# A nanobody against nucleoside 2-deoxyribosyltransferase

Our target was a nucleoside 2-deoxyribosyltransferase from Alphaproteobacteria: MKVYCVHSRAFDFRNAYYKPLAQLAKATGHTFIFPHEQEDAVQNSQDIIRSCDLVVAEVSFPSIGMGIEIGWAHAYGKPIVAIFRQNANLSSSLHIITNDIHSYADPEEIASIVAPFLE

Our starting binder was this nanobody: QVQLVESGGGLVQPRGSLRLSCAASGFTISSYYVSWYRQAPGKEREMVSTISAKSGRTNYSDSVKGRFTISRDNAKNTVYLHMNSLKPEDTAVYYCNALIRGSNPWGQGTQVTVSS

The site on the target had two neighboring parts. One was the helix carrying Leu24, Lys26, Ala27 and Thr28, with the loop through Gly29 and His30. The other was the helical stretch from Glu108 to Leu118, with Glu119 at the end of the sequence and Ser103 on a strand.

Every structure and binding effect here came from computation, and none from experiment. Each variant was built on, and compared with, the best design up to that point, which we'll call the working design. Nanobody residues are numbered straight along the chain.

## Around CDR2 and the base of CDR3

We began with Arg57Tyr, in the binder's CDR2. The arginine hydrogen-bonded to the backbone of target Thr28 and lay against His30. The mutation likely made the binder neither tighter nor looser, and it was not kept. Tyrosine reproduced both contacts, while binder Ser52 picked up a hydrogen bond to target Glu119. A positive charge seemed unnecessary here.

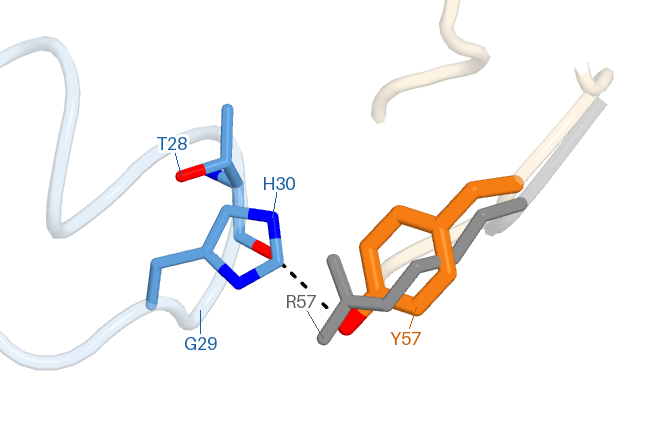
Arg57Tyr beside target Thr28, Gly29 and His30, with the old side chain in gray, the new one in orange and target residues in blue. Dashes in these pictures mark polar contacts in a single prediction; the discussion ignores those that don't recur across predictions.

Next came Leu99Val, in CDR3, where the leucine rested against target Ser112. Predicted affinity fell sharply, and the variant could not be placed on the target with confidence. Valine is also hydrophobic, but it is shorter and branches closer to the backbone, so it may have failed to reach the helix.

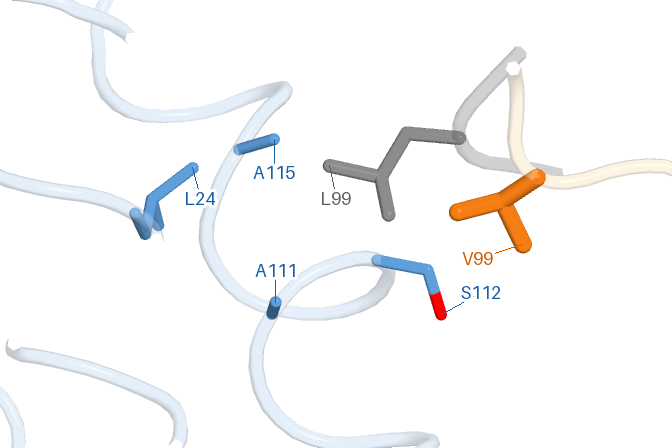
Leu99Val laid onto the earlier design's pose, with target Leu24, Ala111, Ser112 and Ala115.

Ala53Phe changed a CDR2 residue whose backbone hydrogen-bonded to target Glu119. This variant was predicted to bind worse. The backbone bond survived, the ring settled against target Pro116 and Glu119, and binder Lys54 also leaned on Glu119. Those added contacts don't explain the loss, though a bulky group may sit awkwardly in this turn.

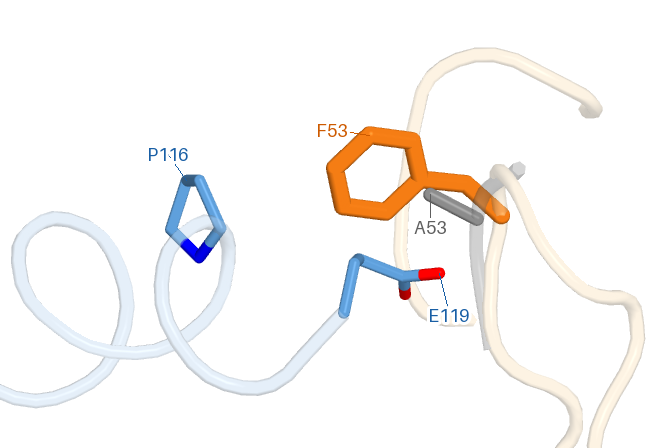
Ala53Phe with target Pro116 and Glu119.

Leu99Ala returned to the binder leucine that touched target Ser112. Its affinity was estimated to be far below that of the working design, and no reliable bound structure emerged. Two shorter side chains had now given the same result, suggesting that leucine's reach and bulk helped seat CDR3 on the helix.

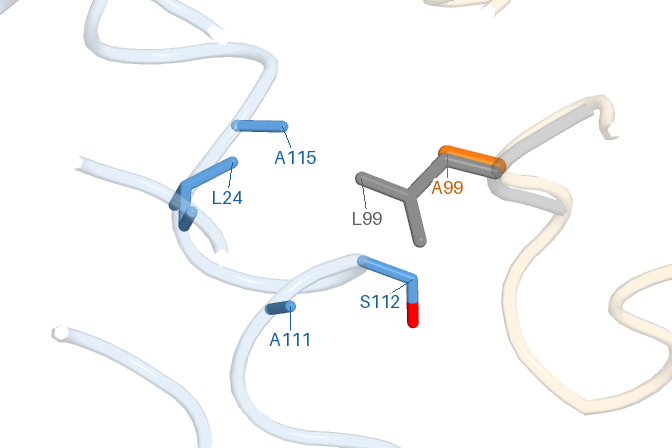
Leu99Ala laid onto the earlier design's pose, with target Leu24, Ala111, Ser112 and Ala115.

With Ala53Lys, we were back at the alanine whose backbone held target Glu119. Its modelled affinity came out behind. The lysine touched target Pro116, hydrogen-bonded to the backbones of Pro116 and Leu118, and formed a salt bridge with Glu119. Elsewhere, binder Tyr33, Leu99 and Arg101 gained contacts with target Leu118, Ala115 and His102, respectively, but Arg101 lost its salt bridge to Glu109. Since phenylalanine had also fared worse, position 53 probably preferred a small residue.

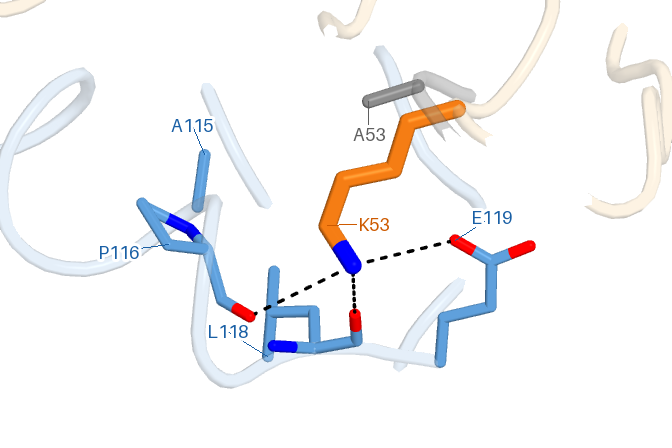
Ala53Lys with target Ala115, Pro116, Leu118 and Glu119.

## The faces of the two target helices

Thr50Trp replaced a CDR2 threonine that sat against target Ala27 and hydrogen-bonded to its backbone. This likely made a much looser binder, and the model found no convincing way to dock it. Tryptophan removed the hydroxyl and probably demanded more room than this close approach allowed.

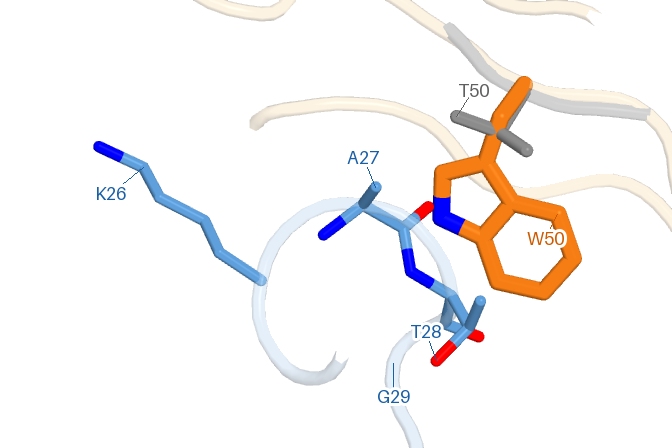
Thr50Trp laid onto the earlier design's pose, with target Lys26, Ala27, Thr28 and Gly29.

Then came Tyr33Val, in CDR1. The tyrosine spanned both parts of the site, touching target Thr28, Ala115 and Glu119 and hydrogen-bonding to the Ala115 backbone. Computed affinity decreased. Valine only grazed Ala115 and Glu119, and was apparently too short to fill the space between the helices.

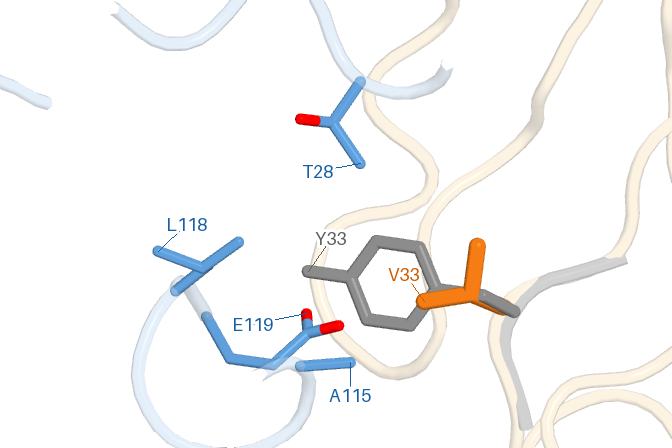
Tyr33Val with target Thr28, Ala115, Leu118 and Glu119.

Arg101Phe altered a CDR3 arginine that formed a salt bridge with target Glu109, hydrogen-bonded to the Ser103 backbone and lay on Ile113. The variant was predicted to bind better, and it became the working design. Phenylalanine gave up both polar bonds and rested on Glu109 and Ile113, while binder Asn104 gained a hydrogen bond to the backbone of target Glu108. Exposed salt bridges compete with water, so covering the isoleucine and the glutamate's carbon chain with a ring may have been worth more.

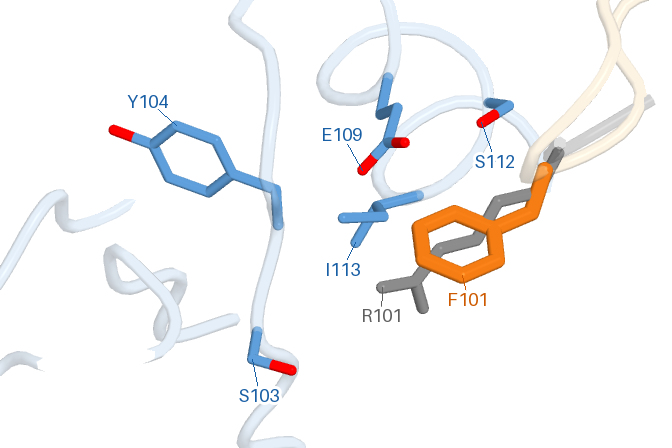
Arg101Phe with target Ser103, Tyr104, Glu109, Ser112 and Ile113.

Ser35Lys involved a CDR1 serine that only brushed target Ala27. Affinity was estimated to be much lower than the working design's, with no dependable placement on the target. The serine's light contact need not have meant spare room: a long, charged lysine may have been crowded against a surface that offered it no partner.

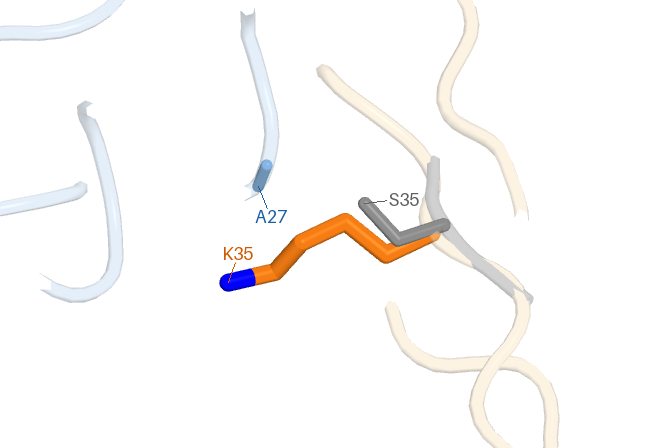
Ser35Lys laid onto the earlier design's pose, with target Ala27.

Tyr33Met revisited the binder tyrosine lying across target Thr28, Ala115 and Glu119. In predicted affinity it came out even, so tyrosine stayed. Methionine settled against target Leu24 and Thr28 instead, and binder Asn104 lost its bond to target Glu108. Unlike valine, this longer hydrophobic chain could apparently find enough surface to make up for the ring.

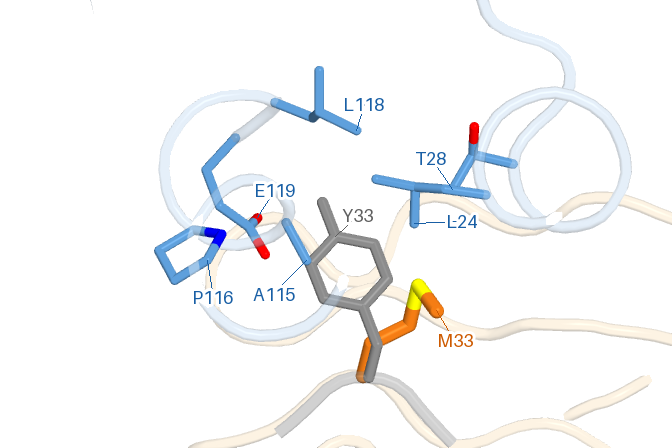
Tyr33Met with target Leu24, Thr28, Ala115, Pro116, Leu118 and Glu119.

Asn59Leu changed a CDR2 asparagine that hydrogen-bonded to the backbones of target Lys26 and Ala27 and touched Ala27 and Thr28. It likely loosened binding a great deal, and the bound arrangement was left uncertain. Leucine is similar in size but its side chain cannot hydrogen-bond, which may have left the backbone at this helix end covered and unsatisfied.

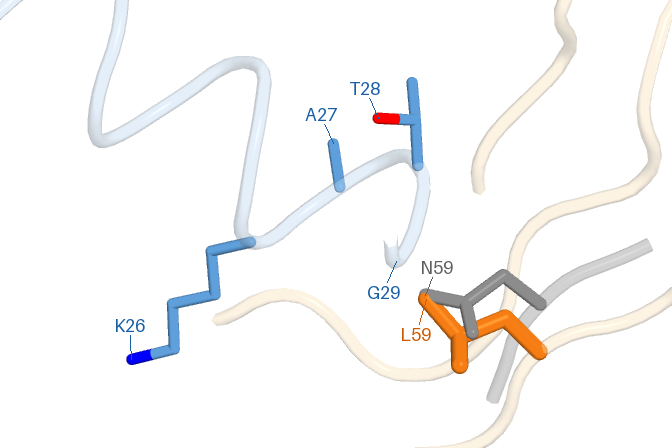
Asn59Leu with target Lys26, Ala27, Thr28 and Gly29.

Gly102Ser concerned a CDR3 glycine with no lasting contact to the target. Modelled affinity dropped steeply. Serine made no steady contact either, but binder Phe101 lost its hold on target Glu109, and binder Asn104 its bond to Glu108. Glycine can adopt backbone angles that other residues resist, so it probably let the loop present those neighbors.

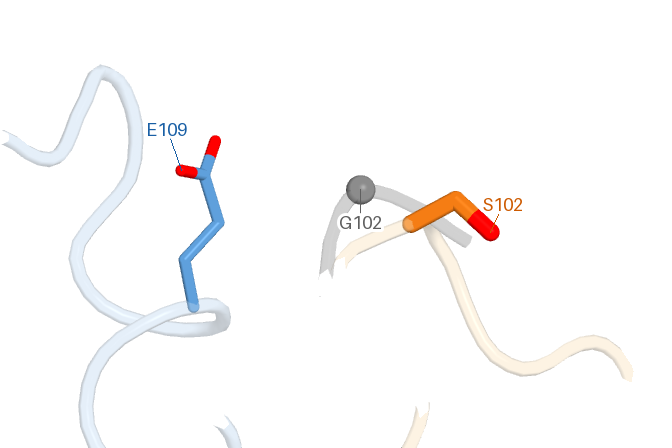
Gly102Ser with target Glu109.

Tyr33Phe removed just the hydroxyl from the binder ring that touched target Thr28, Ala115 and Glu119. This variant was expected to bind better, and it became the working design, carrying Phe101 with it. The ring kept all three contacts but lost the hydrogen bond to the Ala115 backbone, and binder Ser52 gained one to Glu119. Alongside valine and methionine, this suggested that hydrophobic reach was what counted, and that the hydroxyl may not have repaid the cost of leaving water.

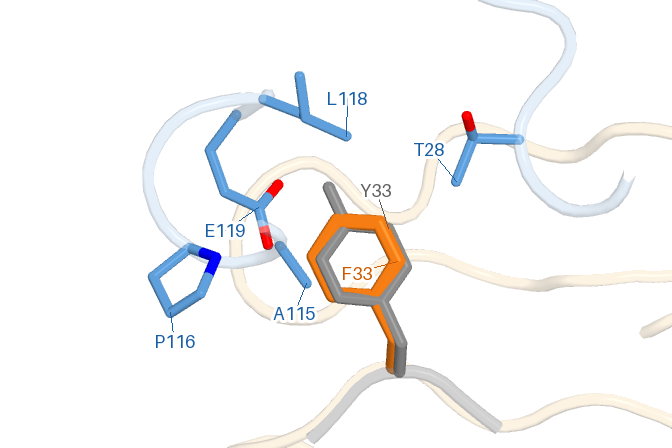
Tyr33Phe with target Thr28, Ala115, Pro116, Leu118 and Glu119.

## CDR2 at Glu119 and the Gly29 loop

Ser52Asn replaced the binder serine that now hydrogen-bonded to target Glu119. Its estimated affinity was far lower than that of the working design. Asparagine lost the bond and only skimmed target Leu118 and Glu119. Being polar was evidently not enough, and the short hydroxyl probably had the geometry this spot needed.

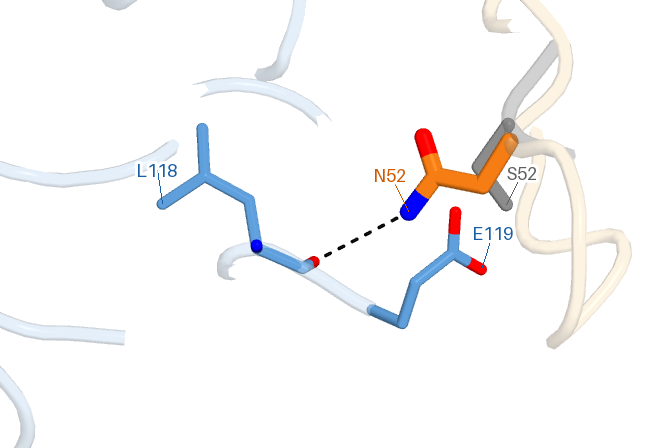
Ser52Asn with target Leu118 and Glu119.

Lys54Ile changed a CDR2 lysine that leaned on target Glu119 and hydrogen-bonded to it through its own backbone. Computed affinity came out behind. Isoleucine kept both interactions, so the contacts offer no explanation. The loss of positive charge near the glutamate, or a branched residue straining the turn, might have been responsible.

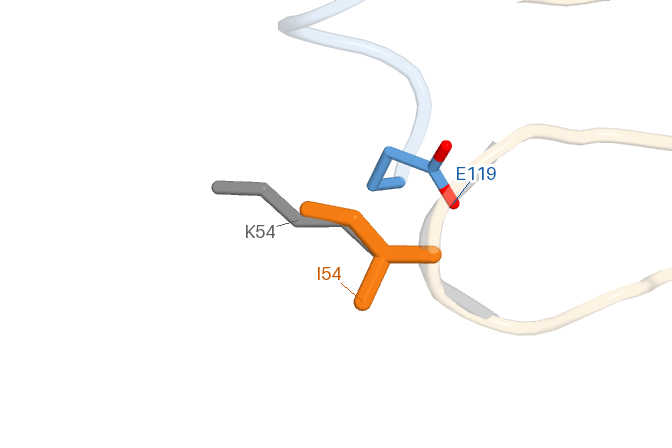
Lys54Ile with target Glu119.

Asn59His went back to the binder asparagine bonded to the backbones of target Lys26 and Ala27. It likely left binding about as tight as before, and asparagine was retained. Histidine kept the Lys26 bond, lost the one to Ala27, and rested against Ala27, Thr28 and Gly29. The contrast with leucine suggested that this position needed a hydrogen-bond donor.

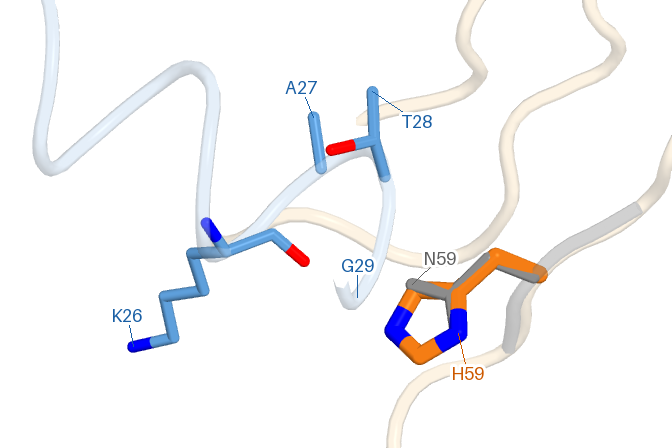
Asn59His with target Lys26, Ala27, Thr28 and Gly29.

Arg57Gly removed a binder side chain that by now hydrogen-bonded to target His30 as well as lying against it and bonding to the Thr28 backbone. Predicted affinity was roughly maintained, and the working design stayed unchanged. Glycine had no steady contact with the target. With tyrosine also neutral, the arginine's contacts seemed to contribute little overall.

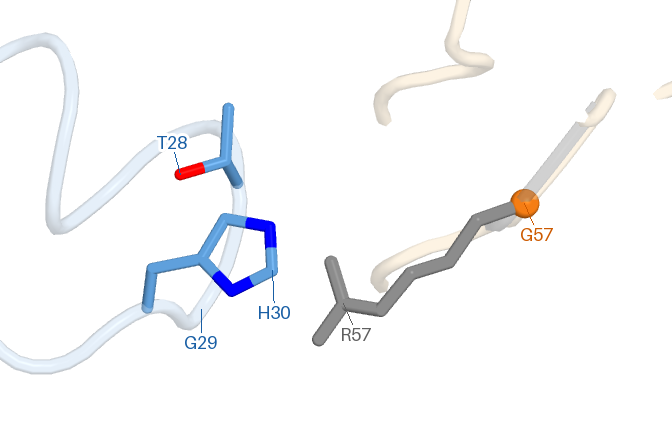
Arg57Gly with target Thr28, Gly29 and His30.

## The complex as a whole

The best design was Tyr33Phe + Arg101Phe. It was predicted to bind better than the starting nanobody, and its interface was modelled with confidence.

Its sequence was: QVQLVESGGGLVQPRGSLRLSCAASGFTISSYFVSWYRQAPGKEREMVSTISAKSGRTNYSDSVKGRFTISRDNAKNTVYLHMNSLKPEDTAVYYCNALIFGSNPWGQGTQVTVSS

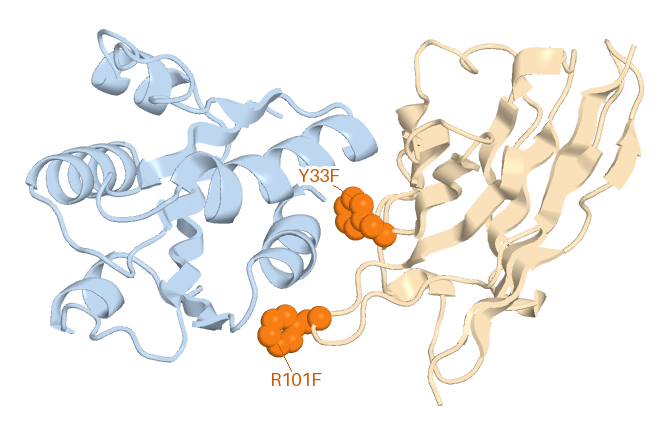
The whole final complex, with the target in pale blue, the binder in pale orange and the side chains that differ from the start as orange spheres.

So what did this target want from a binder? On its helices, the predictions favored sizeable hydrophobic side chains: binder Phe33 across target Thr28, Ala115 and Glu119, Leu99 against Ala111 and Ser112, and Phe101 over Glu109 and Ile113. Shortening position 99, or cutting 33 down to valine, was unfavorable. Binder Gly102 appeared to support CDR3 without any steady contact of its own.

Where the target offered exposed backbone or its terminal glutamate, the predictions favored well-placed polar groups. These were binder Thr50 at target Ala27, an asparagine or histidine at 59 for the Lys26 backbone, and Ser52 at Glu119. The binder's Ala53, Lys54 and Ser55 also held that glutamate through their backbones, and lysine was preferred to isoleucine at 54.

Position 57 tolerated very different residues, but the predictions argued against large side chains at binder positions 35, 50 and 53, even where, as at 53, they added contacts.